# Antibody substitutions against a YbhB/YbcL family protein

The target is a YbhB/YbcL family Raf kinase inhibitor-like protein from Lactobacillales.

Target sequence: MQLTSTGIHNGYFDDIYGGYSDALNEIGMPTYSIPFIIEQAPADTVTYAAIFYDLDAYEVTKGFPWIHWTLANLKATTVLANSSQQSPAFVQGVNTWHSPMTDNQAAEASACYGGMTPPNRDHTYTLTVFALDCSLDLEDGFYLNQLTTAMKGHILDKAVLEAKYRQFKH

Starting antibody Fv, numbered sequentially along each chain: VH: EVQLVQSGAEVKKPGSSVKVSCKASGGTLSFVPISWVRQAPGQGLEWMGVIVPYLGFINYAQKFQGRVTITADESTSTAYMELSSLRSEDTAVYYCARTDLLQNQGPSWGQGTLVTVSS VL: NFMLTQPHSVSESPGKTVTISCTRSSGRIELANVQWYQQRPGSAPTTVIYEDDKRPSGVPDRFSGSIDSSSNSASLTISGLKTEDEADYYCQSGLGYLFIKVFGGGTKLTVL

The two are predicted to dock like this:
């Protein structure tokens, strides 16, 4: 299975997918989600799940990666830019802005793609996509651990895509 | 419980600067947003800006952009707000406020610092 | 950005119930947390409600907060009104991702 994205140029996600974007939700979060294409998935694939995260955030949070997007029950292999905000058929989990560190931003406003804003330097962001043999019993606002638990025993394949986003000083 | 203790009252001349301190006791600034809010005599509360040290994040209200500087010193658990080019309408009580993440208390406020700007 | 509108003043008798409104001009009020602060003359504000409807330890249960998404407003309700409740009350919301805070204009509560 292979992943590509039209939102990546010269190893970097375009500015629109992070803090330099004007596409903000009602709490001021950048929400213009990355596009990606899934190719060569197993023939028996029923749905896809994805996790988009920043491990380099560990060096500024002193203990936590930052989860920018989680989704499940995706059936399309082409995911267009801004799909997170366009009433998608897939369900979305809460991003790390729904956490005690960030004043528990409302789950309803955080069950979406949260834009990349690396504060100290350019960070590497990782998209992991899973091909699954079933649909998952998840609703919008799910937690990452609920996704990983629901996928156990159903993963047919996975693929990883990495690119950087340039430093964003707020 | 975290307590916020601010520096004492100040009298300043127009055109000068003031730097107000806010020391956190019983906690750390590293994982806590610190906001600055002022209140002119007989007026409401006015947000000035915030620092979030662990994100390297600072945001200023548009009204104060270019005149306000908010900083934090993690080693002393102290936040600072500096307001430059002071005018008589900057006469106010200046408060720091901390969001309380894990203690079910909501925001805590410092006692306030009166800054008087007069010739 | 948006504004939070409060009545300038409200009054009620001891033992009665008062409700102070806080109306958000744009964007949905339920998507950001609302705090309520009490301020007595010469004192710093203190939190009486945080995260829409939660009371800090030590705040009496006669203080309650609520959200009405249909009117895009928050409310502070004080039942069993006491003379010590006489104060200015401020609602606060914001743009949470940017840690921006927006205050209402304040409401003077008089207990007659």
């Amino acid at each position: 299975m292979q992943l590509t994205s039209t939102g990546i140029h010269n190893g970097y996600f375009d500015d629109i997918y992070g803090g330099y974007s004007d596409a903000l939700n009602e709490i001021g979060m950048p929400t213009y989600s990355i596009p990606f294409i899934i190719e060569q998935a197993p023939a028996d694939t029923v749905t896809y799940a994805a996790i988009f995260y920043d491990l380099d955030a560990y060096e500024v949070t002193k203990g936590f990666p930052w989860i920018h997007w989680t989704l499940a029950n995706l059936k399309a292999t082409t995911v267009l830019a801004n799909s997170s905000q366009q009433s998608p058929a897939f369900v979305q989990g809460v991003n790390t802005w729904h956490s005690p560190m960030t004043d528990n931003q409302a789950a309803e406003a955080s069950a979406c793609y949260g834009g990349m804003t690396p504060p100290n330097r350019d960070h590497t962001y990782t998209l992991t996509v899973f091909a699954l043999d079933c649909s998952l019993d998840l609703e919008d606002g799910f937690y990452l651990n609920q996704l990983t638990t629901a996928m156990k025993g159903h993963i047919l394949d996975k693929a990883v895509l990495e690119a950087k986003y340039r430093q964003f000083k707020h | 419980e975290v307590q916020l203790v601010q520096s004492g009252a100040e009298v300043k001349k127009p055109g000068s600067s003031v730097k107000v301190s806010c020391k956190a006791s019983g906690g750390t600034l590293s994982f806590v947003p610190i906001s600055w809010v002022r209140q002119a005599p007989g007026q409401g509360l006015e947000w000035m800006g915030v620092i979030v040290p662990y994100l390297g994040f600072i945001n200023y209200a548009q009204k104060f952009q270019g005149r306000v500087t908010i900083t934090a010193d993690e080693s002393t658990s102290t936040a600072y707000m500096e307001l430059s080019s002071l005018r008589s309408e900057d006469t106010a009580v200046y408060y720091c406020a901390r969001t309380d993440l894990l203690q079910n208390q909501g925001p805590s406020w410092g006692q306030g610092t009166l800054v008087t700007v007069s010739s | 950005n948006f504004m939070l509108t409060q009545p300038h003043s409200v009054s009620e008798s001891p033992g009665k119930t008062v409700t102070i409104s806080c109306t958000r001009s744009s964007g949905r009020i339920e998507l950001a947390n609302v705090q309520w602060y009490q301020q007595r003359p010469g004192s710093a504000p203190t939190t009486v409600i945080y995260e829409d409807d939660k009371r800090p330890s030590g705040v009496p249960d006669r203080f309650s907060g609520s959200i009405d998404s249909s009117s895009n407003s928050a409310s502070l309700t004080i039942s069993g009104l006491k003379t010590e409740d006489e104060a200015d009350y401020y609602c606060q919301s914001g743009l949470g991702y940017l840690f921006i805070k927006v205050f209402g204009g304040g409401t003077k509560l008089t207990v007659l």

All structures and binding changes described here come from computer predictions, not from laboratory measurements.

## Aromatic and charged contacts in CDR-H2, CDR-L1 and CDR-L3

What does VH Y54S do, given that the tyrosine rests against target M101 and hydrogen-bonds to its backbone? Predicted binding is about unchanged, and the starting design remains the current lead. Serine keeps both interactions and also touches target T61, which suggests that the ring is dispensable.

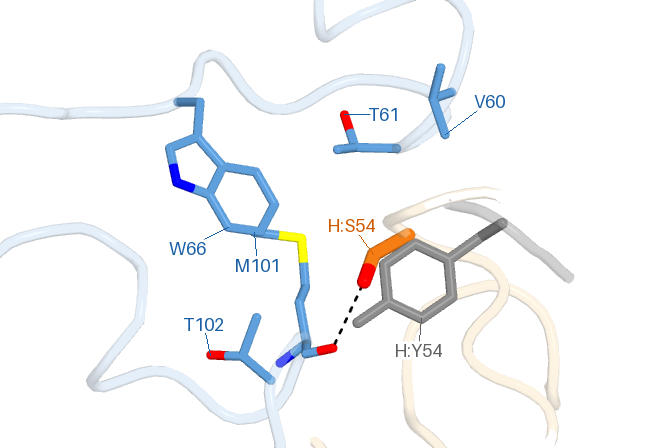
VH Y54S, with the old side chain in gray, the new one in orange and target residues, including T61 and M101, in blue. The close-ups each come from a single predicted structure, whose polar contacts are dashed; the discussion ignores those that don't recur across predictions.

VL R28 forms a salt bridge with target E26, so how does VL R28H fare? It gives a predicted loss. The complex cannot be modelled reliably, but histidine, shorter and mostly uncharged, is probably a poorer partner for glutamate.

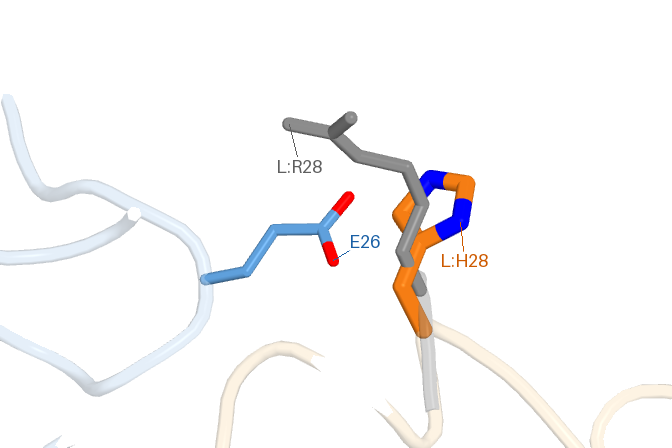
VL R28H beside target E26.

Can VL F99H stand in for a phenylalanine that lies against target W97 and T102? A loss is predicted. The new contacts are uncertain, although a more polar ring may be less suited to the tryptophan's hydrophobic surface.

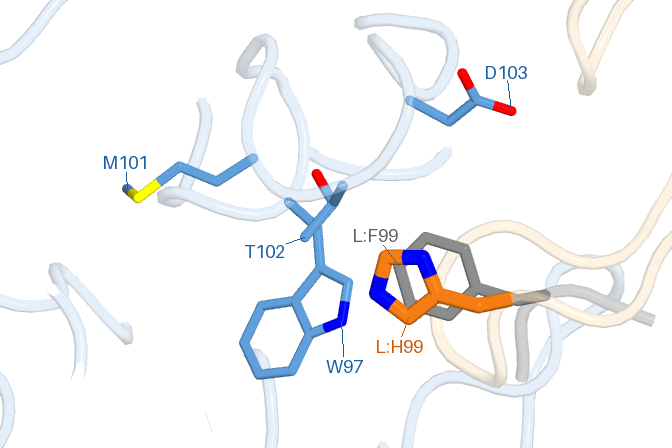
VL F99H with target W97, M101, T102 and D103.

## CDR-H2 and the target loop at P119 and N120

What follows from VH G56R, where glycine makes no consistent target contact? This step brings a predicted gain and becomes the current lead. Arginine reaches target P119 and N120, and the added packing probably helps. Elsewhere, the VL G96 backbone gains a hydrogen bond to target Q105, while VL Y97 loses one to target T117.

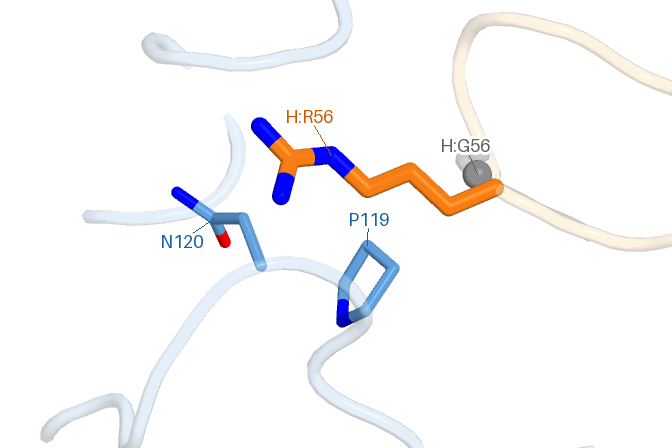
VH G56R beside target P119 and N120.

With that arginine against target P119 and N120, what does reversing the charge through VH R56D do? The prediction hardly moves, so the current lead keeps arginine. Aspartate still touches target P119, while salt bridges and hydrogen bonds rearrange elsewhere. Having a side chain against this loop seems to matter more than its charge.

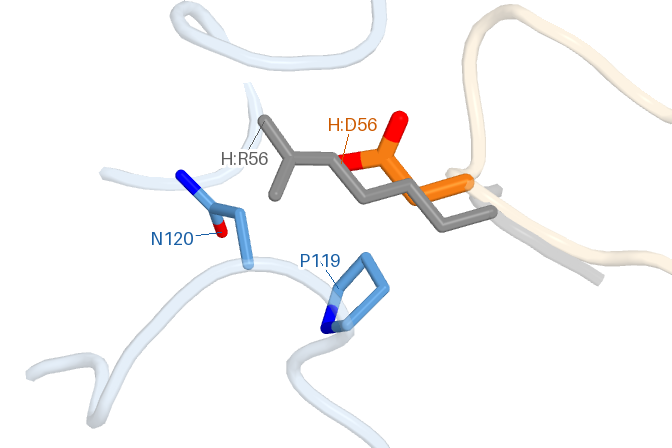
VH R56D beside target P119 and N120.

## CDR-H2 packing and the acidic patch facing CDR-L1

How does VH Y54E/VL R28N perform, replacing the tyrosine on target M101 and the arginine that now pairs with target E26 and E108? The result is a large predicted loss, with no dependable model of the complex. Removing the salt bridges is a plausible cause, but the new glutamate may also contribute.

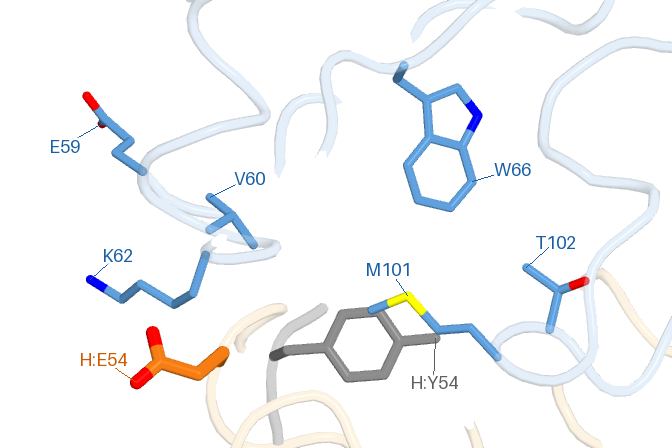
VH Y54E amid target E59, K62, W66 and M101.

What about VH F57T/VL R28H, which changes the ring touching target H170 and the arginine bridging to target E26 and E108? The pair produces a predicted loss. Threonine touches and hydrogen-bonds to target H170, while histidine meets target E26, making a backbone hydrogen bond but no salt bridge. VL R28H is unfavorable alone, so it may account for the result.

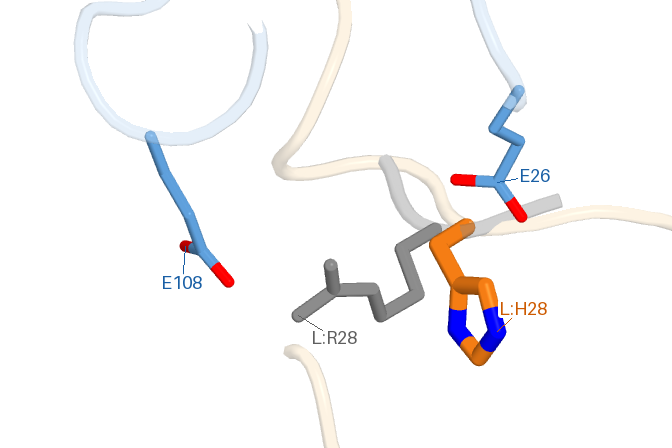
VL R28H with target E26 and E108.

VH L55 nestles against target W66 and W97; how does VH L55F suit that spot? It comes out as a predicted loss. Phenylalanine keeps target W66 but trades W97 for T102, suggesting that branched leucine fits the tryptophans better than a larger, flat ring.

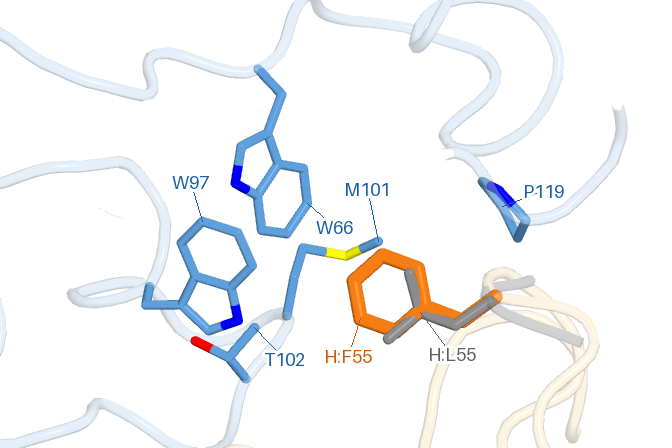
VH L55F among target W66, W97 and T102.

Does VL R28K, which preserves the positive charge, match arginine against target E26 and E108? The prediction is a loss. Lysine only grazes target E26 and forms no salt bridge. Arginine's longer reach and broad guanidinium group probably matter as well as its charge.

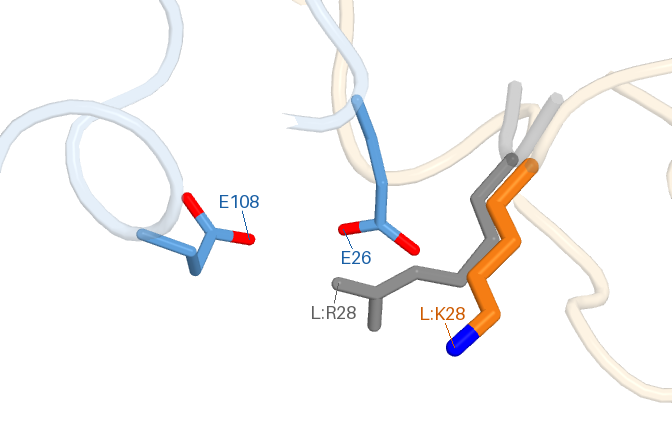
VL R28K with target E26 and E108.

## CDR-L3 and the surrounding loops

What happens with VH P33A/VL G96L, where proline brushes target M101 and D103 and the glycine backbone hydrogen-bonds to target Q105? A large predicted loss follows. No trustworthy structure is available to explain it. Proline and glycine both influence backbone shape, so either substitution could disturb its loop.

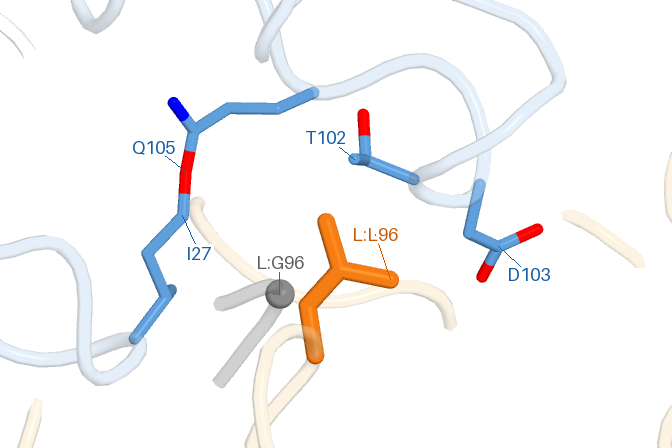
VL G96L near target I27, T102, D103 and Q105.

VH F57 contacts target H170, and VL L95 only skims target E26 and I27, so what does VH F57I/VL L95I change? It yields a predicted gain, and both substitutions enter the current lead. VH I57 stays on target H170, VL I95 settles against target I27, and VH L101 picks up target M101. Better hydrophobic fit may outweigh a lost salt bridge between VL K101 and target D103, though neither isoleucine can be credited alone.

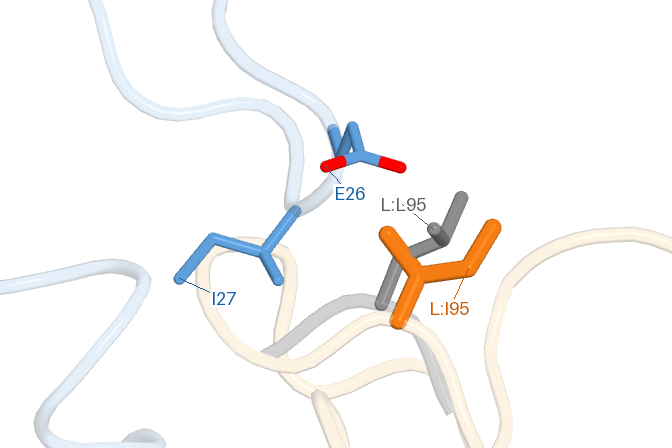
VL L95I beside target E26 and I27.

How does VH R56L/VL R28K compare, replacing the arginine on target P119 and N120 and the one paired with target E26 and E108? This step registers a predicted loss. Leucine retains the loop contacts and adds target V60. Lysine touches target E26 and makes a backbone hydrogen bond, but the salt bridges vanish, the likelier cause given the result for VL R28K alone.

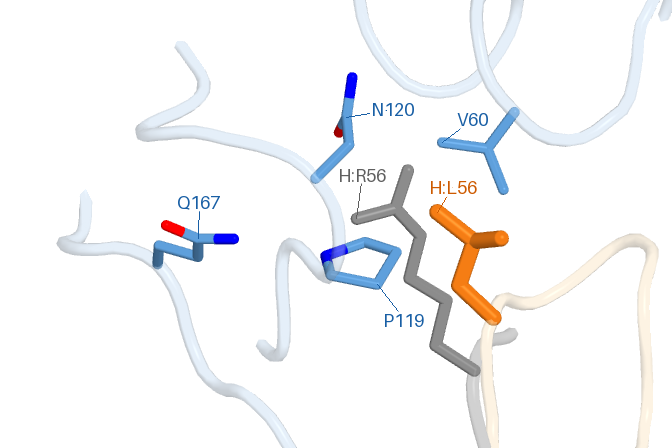
VH R56L with target V60, P119 and N120.

What is the effect of VL G96V, at the glycine whose backbone bonds to target Q105? Valine brings a predicted loss. It touches target Q105 without the hydrogen bond, and VH L101 loses contact with target M101. A branched side chain may hinder the backbone shape that glycine allows.

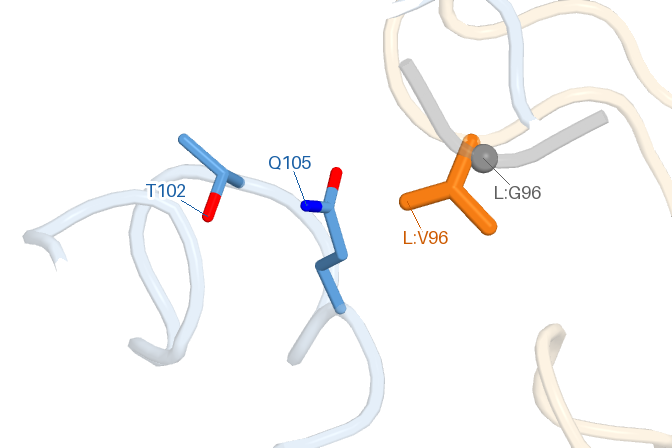
VL G96V beside target T102 and Q105.

## The target's tryptophans and the loop around D103

Where does VH L55R/T99V lead, with leucine lying against target W66 and W97 and threonine just reaching target D103? It leads to a predicted loss. Arginine keeps target W97 and hydrogen-bonds to T117 but leaves W66, while valine remains marginal at target D103. Poorer packing against the tryptophans is a likely explanation, though the substitutions are not separated.

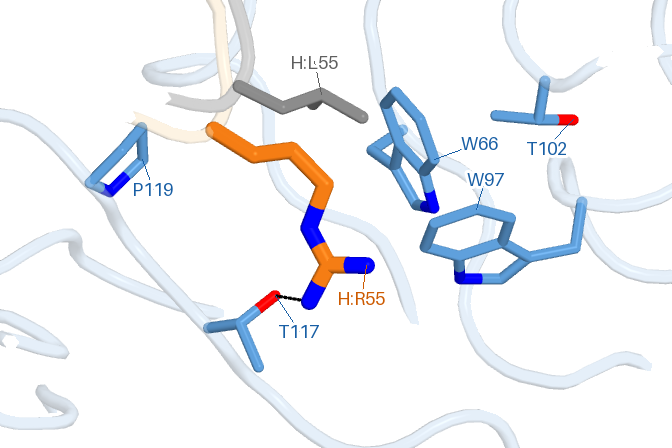
VH L55R among target W66, W97 and T117.

How does a polar side chain, through VL G96N, work where the glycine backbone bonds to target Q105? The outcome is a predicted loss. Asparagine keeps that bond and adds packing against the same residue, so the contacts do not explain it. Together with the valine result, this hints that glycine's small size or flexibility matters.

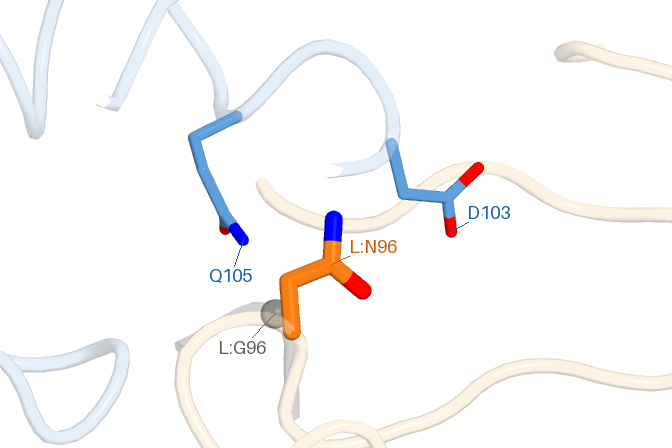
VL G96N near target D103 and Q105.

VH P33 makes only glancing contact with target D103, so what comes of VH P33Y? A large predicted gain makes this the current lead. Tyrosine lies against target D103 and hydrogen-bonds to it. Nearby, VH L101 gains target D103 and VH L102 gains target M101, although some other contacts lapse. The long ring and its hydroxyl probably span a gap that proline leaves open.

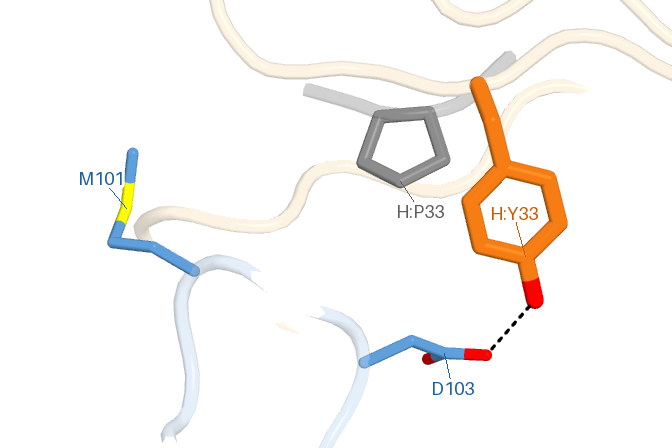
VH P33Y with target M101 and D103.

## The whole interface

The best design overall carries VH P33Y/G56R/F57I and VL L95I. It shows a large predicted gain over the start, and its interface is modelled with confidence.

Its sequence is: VH: EVQLVQSGAEVKKPGSSVKVSCKASGGTLSFVYISWVRQAPGQGLEWMGVIVPYLRIINYAQKFQGRVTITADESTSTAYMELSSLRSEDTAVYYCARTDLLQNQGPSWGQGTLVTVSS VL: NFMLTQPHSVSESPGKTVTISCTRSSGRIELANVQWYQQRPGSAPTTVIYEDDKRPSGVPDRFSGSIDSSSNSASLTISGLKTEDEADYYCQSGIGYLFIKVFGGGTKLTVL

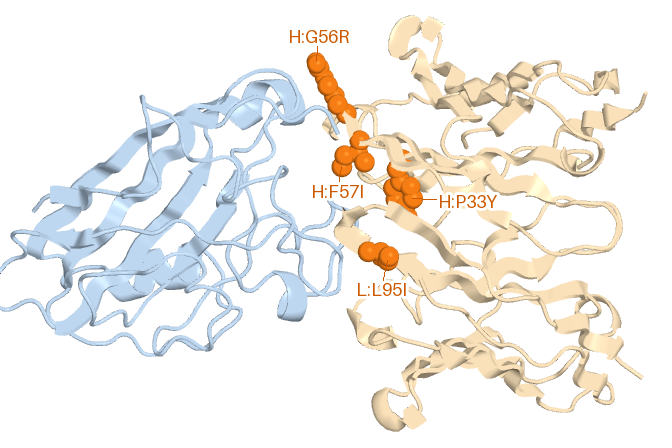
The final complex, with the target in pale blue, the binder in pale orange and side chains that differ from the start as orange spheres.

The predictions favor a binder that engages the target's M101 to Q105 loop closely, above all through tyrosine at VH 33 against target D103, with glycine kept at VL 96 beside target Q105. They favor arginine at VL 28 for target E26 and E108, leucine at VH 55 for target W66 and W97, and phenylalanine over histidine at VL 99. VL Y97 lies along target I27 to P30, although no substitution tests it.

VH 56 appears to need a side chain that reaches target P119, with either charge accepted, and VH 54 tolerates serine. Isoleucines at VH 57 and VL 95 are favored as a pair, facing target H170 and I27 respectively. The predictions argue against replacing VL R28, even with lysine, adding a side chain at VL 96, or putting an aromatic ring, and possibly a charge, at VH 55.